# Shaping a minibinder against a Vibrio DUF5329 protein

A tyrosine on one of the target's helices is the landmark of this binding site, with two binder helices gathered around it. Nearby lie several charged side chains and a loop carrying a serine, a tryptophan and a leucine. The target is a DUF5329 domain-containing protein from Vibrio, and its partner is a helical minibinder of 92 residues.

Target sequence: MKKFIGLLLLVSTMSDASPTSDQEITALLNVLQHSDCQFERSGTWYSGERAAAHLQDKWDYAKDEIDSSETFIRKIATGSWLTGSSYHVKCDQTMTTSAQWLNTQLQQLRTSQQSSPADSLQ

Starting binder sequence: NIISKLKDKLKKLSKSKKNDFEEQEDVLEAAMDAAFGFFDDSSDDKEKKKEFRKILKEFMTKFKDAKDSKSPEKIKKLMEKFAERMEELQSQ

In silico complex, binder last:
């Protein structure tokens, strides 16, 4: 008599997948928060800490609608939809739009993860 | 969904302990700007988009006035009126 052994193996493999959009957006806000840059919103300049808090508030509200870091930059961090004005970032006398600056930071984050297992330094 | 989420945010803020009124204004501006941005992108109804934007801008103007008066009762009434207008907009 052969025994039926029903073995259901659920194998969850942790692959070397790219970071989630939530992880990337959190990293972008952390970079802004700790920067020496100034953030301009509606004619007023804010520290990186205040700017990160503002973008965090927008993201917290709309988190379920944000499915990519590119959408976060476009919909949350680009500017005010109500006024139609863009946000700006000024670092070391260089001023760019918030969207340009954050896209640069995003590409730097992705390049760093693509080329280095530096996360294993712990 | 976006409009319902904004109504819920307003209810939470109206029930919280006193915070810095300027901080409350910043939080509301962030929420309303995000709400309009996603509604504008996801809707084909130009007249409804225009109405939504108008309602949000009117609310922020009136909130600034109510904040300056430092009257919790005025802020509560304003939030109730805004929630009613959002309900009407959703039913269109």
């Amino acid at each position: 008599m052969k025994k039926f052994i029903g073995l259901l193996l659920l194998v969850s493999t942790m692959s070397d997948a790219s970071p989630t959009s939530d992880q990337e957006i959190t990293a972008l806000l952390n970079v802004l928060q700790h920067s020496d840059c100034q953030f301009e919103r509606s004619g007023t300049w804010y520290s990186g800490e205040r700017a990160a808090a503002h973008l965090q508030d927008k993201w917290d509200y709309a988190k379920d609608e944000i499915d990519s870091s590119e959408t976060f930059i476009r919909k949350i961090a680009t500017g005010s939809w109500l006024t139609g004005s863009s946000y700006h970032v000024k670092c070391d006398q260089t001023m760019t739009t918030s969207a340009q600056w954050l896209n640069t930071q995003l590409q730097q984050l992705r390049t760093s993860q693509q080329s280095s297992p530096a996360d294993s330094l712990q | 969904n976006i409009i319902s989420k904004l109504k819920d945010k307003l209810k939470k803020l109206s029930k919280s302990k006193k915070n810095d009124f300027e901080e409350q204004e910043d939080v509301l501006e962030a929420a309303m700007d995000a709400a309009f941005g996603f509604f504008d992108d996801s809707s084909d109804d130009k007249e409804k988009k225009k109405e939504f934007r108008k309602i949000l801008k009117e609310f922020m103007t009136k909130f600034k006035d109510a904040k300056d008066s430092k009257s919790p009762e005025k802020i509560k009434k304003l939030m109730e009126k805004f929630a009613e207008r959002m309900e009407e907009l959703q039913s269109q």

Nothing here is measured; all structures and outcomes are computed predictions.

At the start, binder helix 2 supplies most of the interface, helix 1 leans against target Y61, and helix 3 reaches target L82 in the loop. Each variant makes one mutation in the best design so far, and only improvements are carried forward.

1. The predicted interface for D41→N is about as good as that of the starting design, so D41 stays. On binder helix 2, the aspartate rests against target K75 and forms a salt bridge with it. Neutral asparagine gives that up and only grazes target W81, suggesting that this charge pair contributes little.

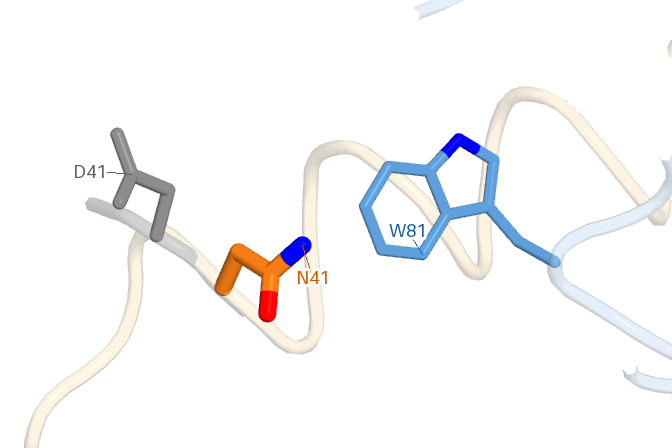
D41→N near target W81, with the old binder laid onto the new pose, the old side chain in gray, the new in orange and the target's residues in blue. These views use one predicted model apiece and draw its polar contacts as dashes; the text follows the consensus of the predictions, so the two can differ.

2. Put simply, G37→L is predicted to make the binder stick more tightly, and it becomes the best design so far. The helix 2 glycine offers only a backbone hydrogen bond to target K75, whereas leucine lies against both K75 and W81 of the target. Covering the lysine's hydrocarbon stem and the tryptophan ring probably outweighs the contacts that neighboring binder F38 loses.

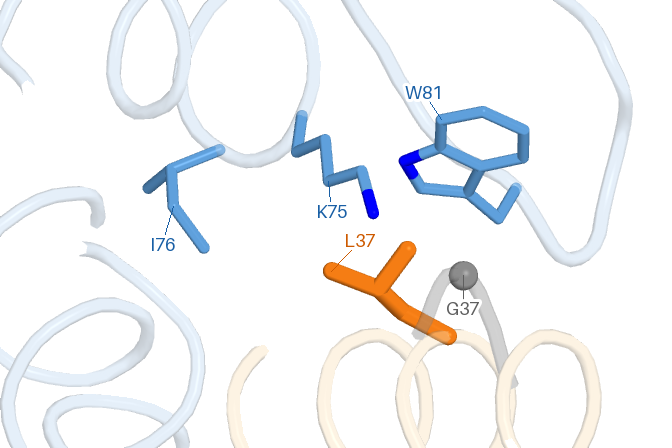
G37→L with target K75, I76 and W81.

3. For the A30→Y variant, the modelled interface binds far worse. The alanine on binder helix 2 sits against target D57 and K58, and with tyrosine there the binder cannot be placed reliably. A lack of room for the ring is a reasonable guess, though there are no trustworthy new contacts to confirm it.

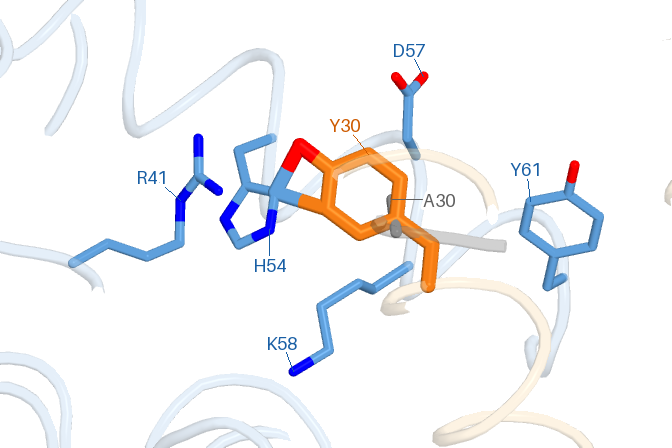
A30→Y with target R41, H54, D57, K58 and Y61.

4. With A35→Y, the predicted interaction is undermined. This helix 2 alanine touches target Y61, but the tyrosine finds no lasting partner, and binder K5 and L6 lose their hydrogen bonds to Y61 as well. A larger side chain may disturb how the two binder helices meet around that residue.

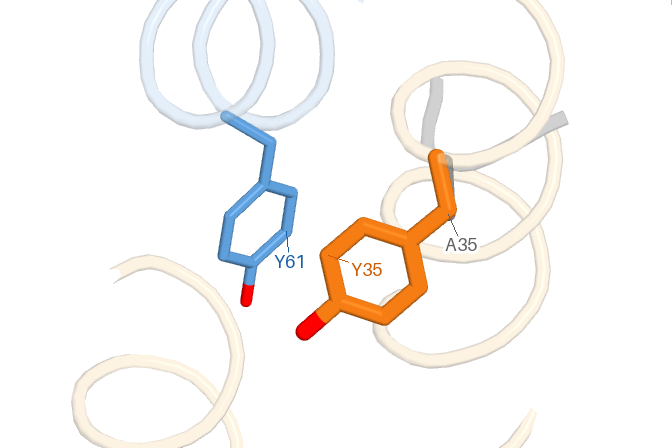
A35→Y beside target Y61.

5. Set against the best design so far, D41→S is about the same in predicted binding. Serine makes no consistent target contact, so the binder loses its salt bridge to target K75 but also sheds a negative charge close to target E65. The effects may cancel or, as the asparagine result suggests, the position may matter little.

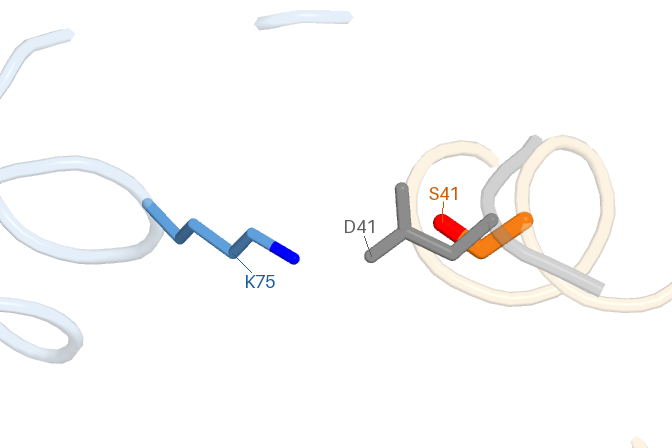
D41→S beside target K75.

6. Once A30→E is in place, the binder is expected to hold far more loosely. Alanine's fit against target D57 and K58 gives way to a complex with no dependable arrangement. Glutamate could in principle pair with the lysine, but it probably brings too much bulk, along with a charge that the aspartate would repel.

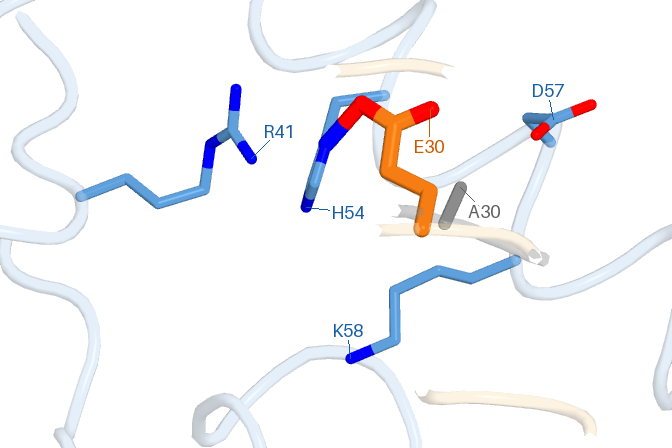
A30→E with target R41, H54, D57 and K58.

7. The computed interface for E29→R is far worse than that of the best design so far. The helix 2 glutamate forms a salt bridge with target R41 and lies against target H54, while arginine keeps neither contact. Reversing the charge likely turns attraction to R41 into repulsion, and the contacts regained by binder F38 do not compensate.

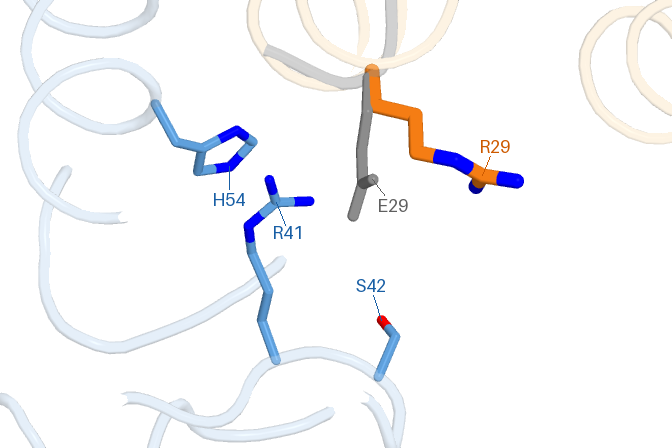
E29→R with target R41, S42 and H54.

8. In short, E29→D is predicted to make the binder stick less tightly. Aspartate keeps the charge but is one carbon shorter, and it only brushes target R41 and H54. Binder D33 also loses its hydrogen bond to target S80, and binder R53 lets go of target L82. Reach appears to matter here along with charge.

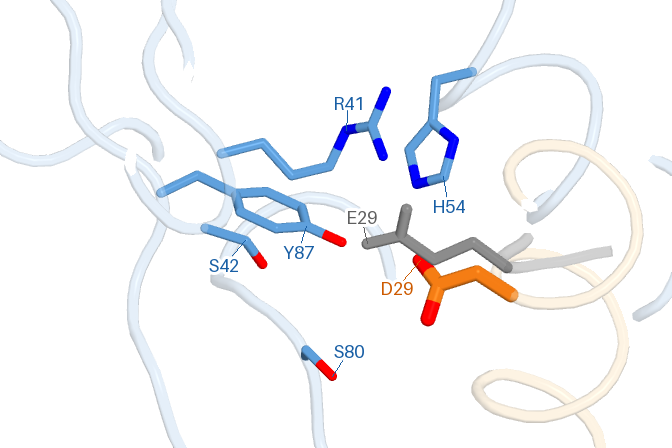
E29→D with target R41, S42, H54, S80 and Y87.

9. For the A34→M variant, the modelled interface binds better, making this the best design so far. From helix 2, alanine reaches only target Y61, while methionine extends to target K58 and I76 too. Its flexible, nonpolar chain plausibly fills space that alanine leaves empty. Helix 1 also adjusts, losing hydrogen bonds to Y61 as binder K5 pairs with target D64.

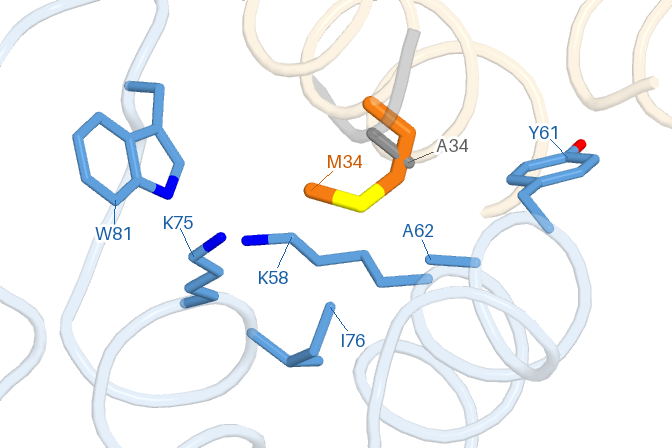
A34→M with target K58, Y61, A62, K75, I76 and W81.

10. With A31→I, the predicted interaction is essentially undisturbed, and alanine stays. Either side chain on helix 2 rests against target Y61, so the extra carbons find no new partner. Elsewhere, binder M34 and A35 gain contacts while binder I2 loses some, in what looks like an even trade.

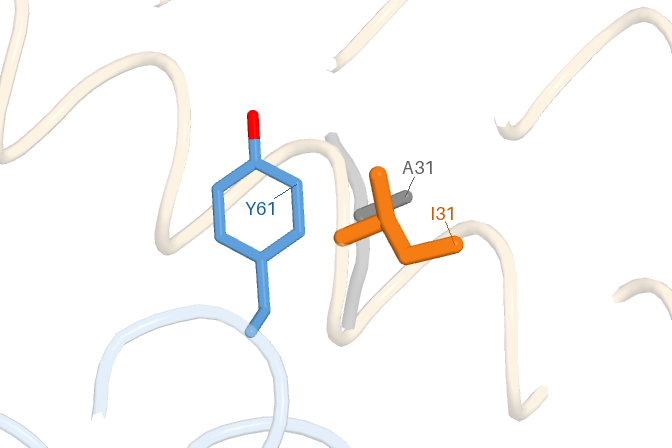
A31→I beside target Y61.

11. Compared with the best design so far, K5→Y is inferior in predicted binding. The helix 1 lysine's salt bridge to target D64 is exchanged for tyrosine contact with target Y61. Salt bridges from binder K9 to target D57 and binder E25 to target R50 also disappear, and the new aromatic contact apparently cannot cover the combined loss.

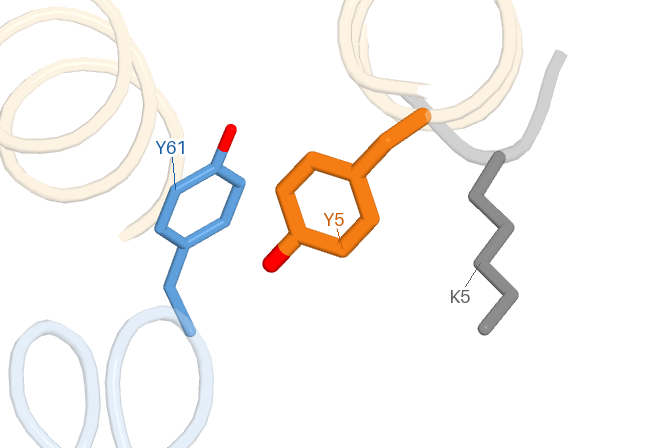
K5→Y beside target Y61, with the old binder laid onto the new pose.

12. Once L6→Y is introduced, the binder is expected to hold more loosely. Both residues touch target Y61 from helix 1, but binder I2 loses contact with target A62, and binder V27 loses a backbone hydrogen bond to Y61. The ring may nudge its neighbors aside, though binder K9 gains a salt bridge to target D60 and the contacts give no clear answer.

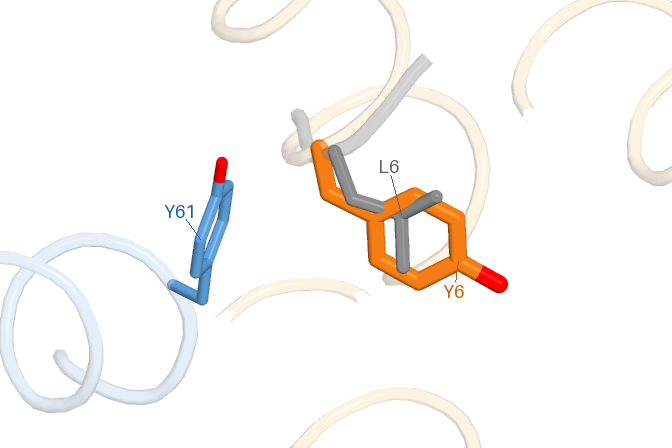
L6→Y beside target Y61.

13. The computed interface for M60→W is roughly equal to that of the best design so far, so methionine stays. On binder helix 3, both side chains meet target L82. The larger tryptophan reaches nothing further, which may be why it brings no benefit.

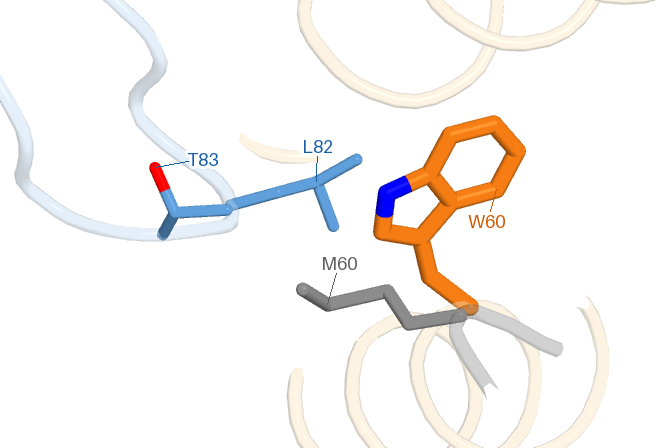
M60→W with target L82 and T83.

14. Put simply, A30→D is predicted to make the binder stick far less tightly. Alanine at this stage nestles against target D57, K58 and Y61. Aspartate keeps K58 and adds a hydrogen bond to target H54, but binder D26 and E29 lose their own contacts with that histidine. Together with tyrosine and glutamate, this points to a space too tight for larger side chains.

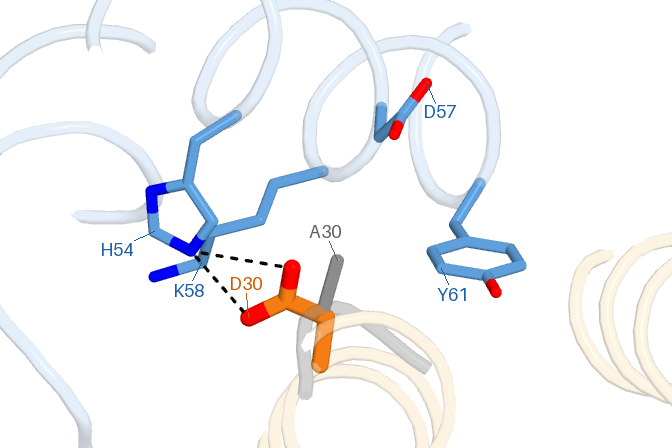
A30→D with target H54, D57, K58 and Y61.

15. For the D33→T variant, the modelled interface binds far worse. The helix 2 aspartate forms a salt bridge with target K58 and hydrogen bonds to target S80 and the backbone of W81 and L82. With threonine, the binder's placement becomes uncertain. A neutral, branched side chain presumably cannot replace a carboxylate that engages the target's helix and loop at once.

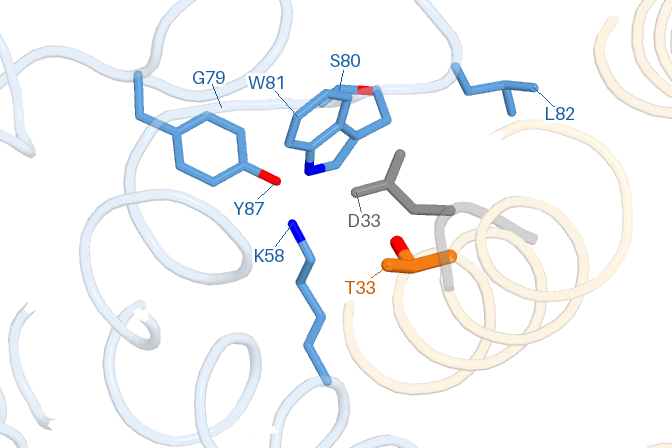
D33→T with target K58, G79, S80, W81, L82 and Y87, the variant laid onto the earlier design's pose.

16. With L37→Q, the predicted interaction is much the same, and leucine is retained. Glutamine lies against target K75 and W81 as leucine does, and adds a hydrogen bond to the K75 backbone. What seems to count is a side chain long enough to cover those residues, whether its tip is polar or not.

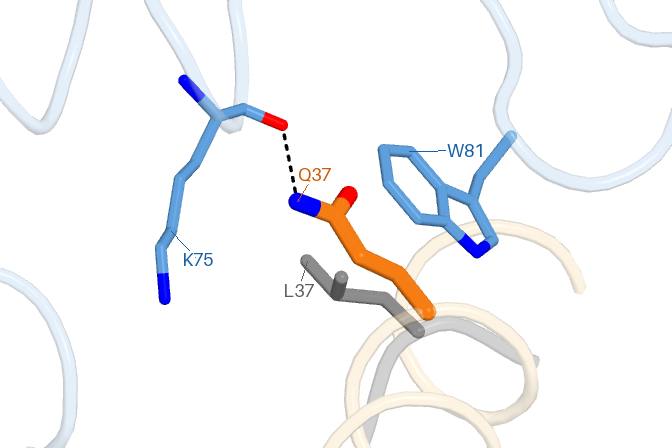
L37→Q with target K75 and W81.

17. Set against the best design so far, K9→T is superior in predicted binding and takes its place. The helix 1 lysine pairs with target D57 and touches target Y61, while threonine merely skims Y61, so its own contacts do not explain the gain. The shorter side chain may let the helix settle differently: binder I2, K5 and L6 regain backbone-mediated hydrogen bonds with Y61, although K5 loses its salt bridge to target D64.

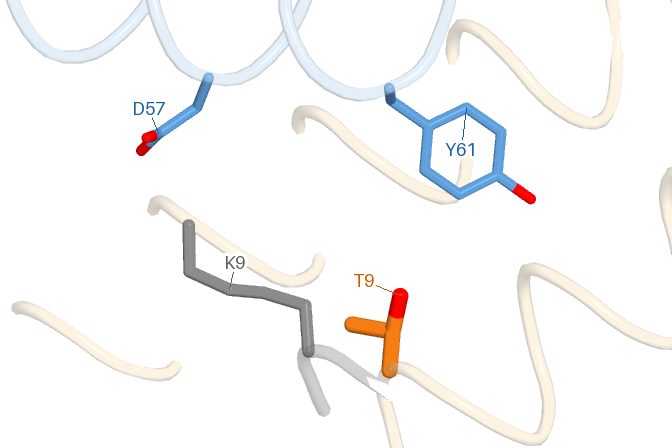
K9→T with target D57 and Y61.

18. Once A35→K is made, the binder is expected to hold far more loosely. Alanine sits against target Y61, whereas lysine hardly engages it, and no other contact change accounts for so large a drop. As with tyrosine here, the likeliest reading is that the position suits a small side chain.

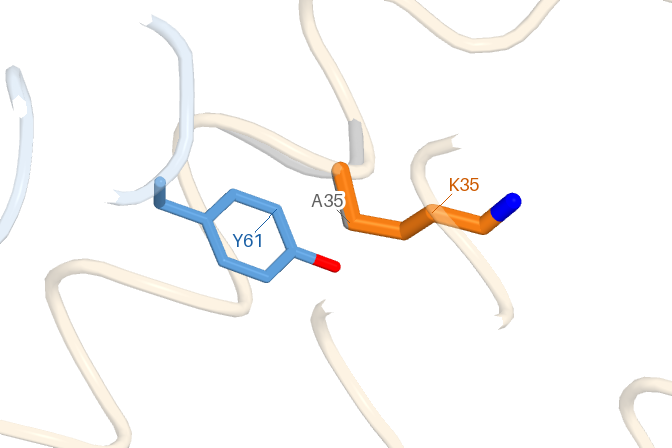
A35→K beside target Y61.

19. The predicted interface for F36→Y is about level with that of the best design so far, so phenylalanine stays. Both rings lie against target W81 and L82 from helix 2. Binder R53 and L56 lose their contacts with L82 at little apparent cost, suggesting that those helix 3 contacts are secondary.

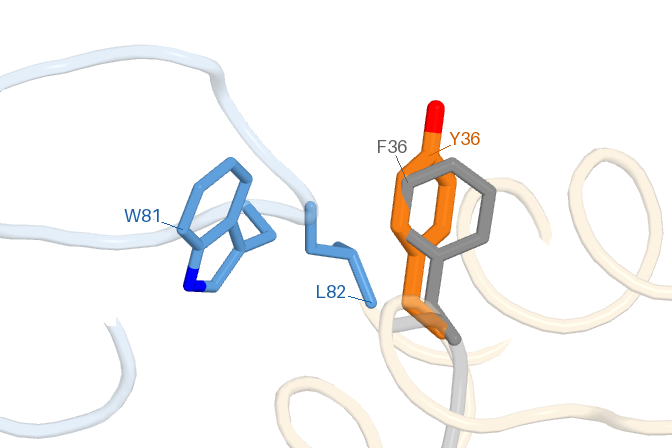
F36→Y with target W81 and L82.

The best design overall is variant 17, which carries K9→T/A34→M/G37→L. It is predicted to bind far better than the starting design, and its interface is modelled with confidence.

Final binder sequence: NIISKLKDTLKKLSKSKKNDFEEQEDVLEAAMDMAFLFFDDSSDDKEKKKEFRKILKEFMTKFKDAKDSKSPEKIKKLMEKFAERMEELQSQ

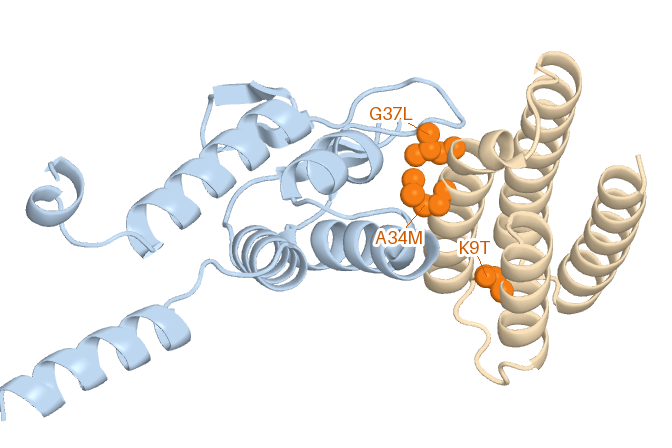
The whole final complex, with the target in pale blue, the binder in pale orange and the side chains changed by K9→T/A34→M/G37→L as orange spheres.

## What this target wants from a binder

The predictions favor an interface carried by binder helix 2, with well-placed acids. An aspartate at binder position 33 links target K58 to the loop at S80, W81 and L82. A glutamate at position 29 has both the charge and the length to reach target R41. Binder E22 and D26 add salt bridges to the target's arginines, though neither is tested by mutation.

Side-chain size needs to be chosen position by position. The models prefer methionine at binder position 34, reaching target I76, and leucine or glutamine at 37, covering target K75 and W81. At 36, phenylalanine and tyrosine serve about equally against the loop. Binder positions 30 and 35 do best as alanine. On helix 1, beside target Y61, the favored residues are lysine at 5, leucine at 6 and threonine at 9.

The predictions argue against enlarging binder positions 30 or 35, shortening the acid at 29 or reversing its charge, giving up the carboxylate at 33, and putting tyrosine at 5 or 6. Positions 31, 41 and 60 tolerate the mutations tried, with no clear gain in predicted binding.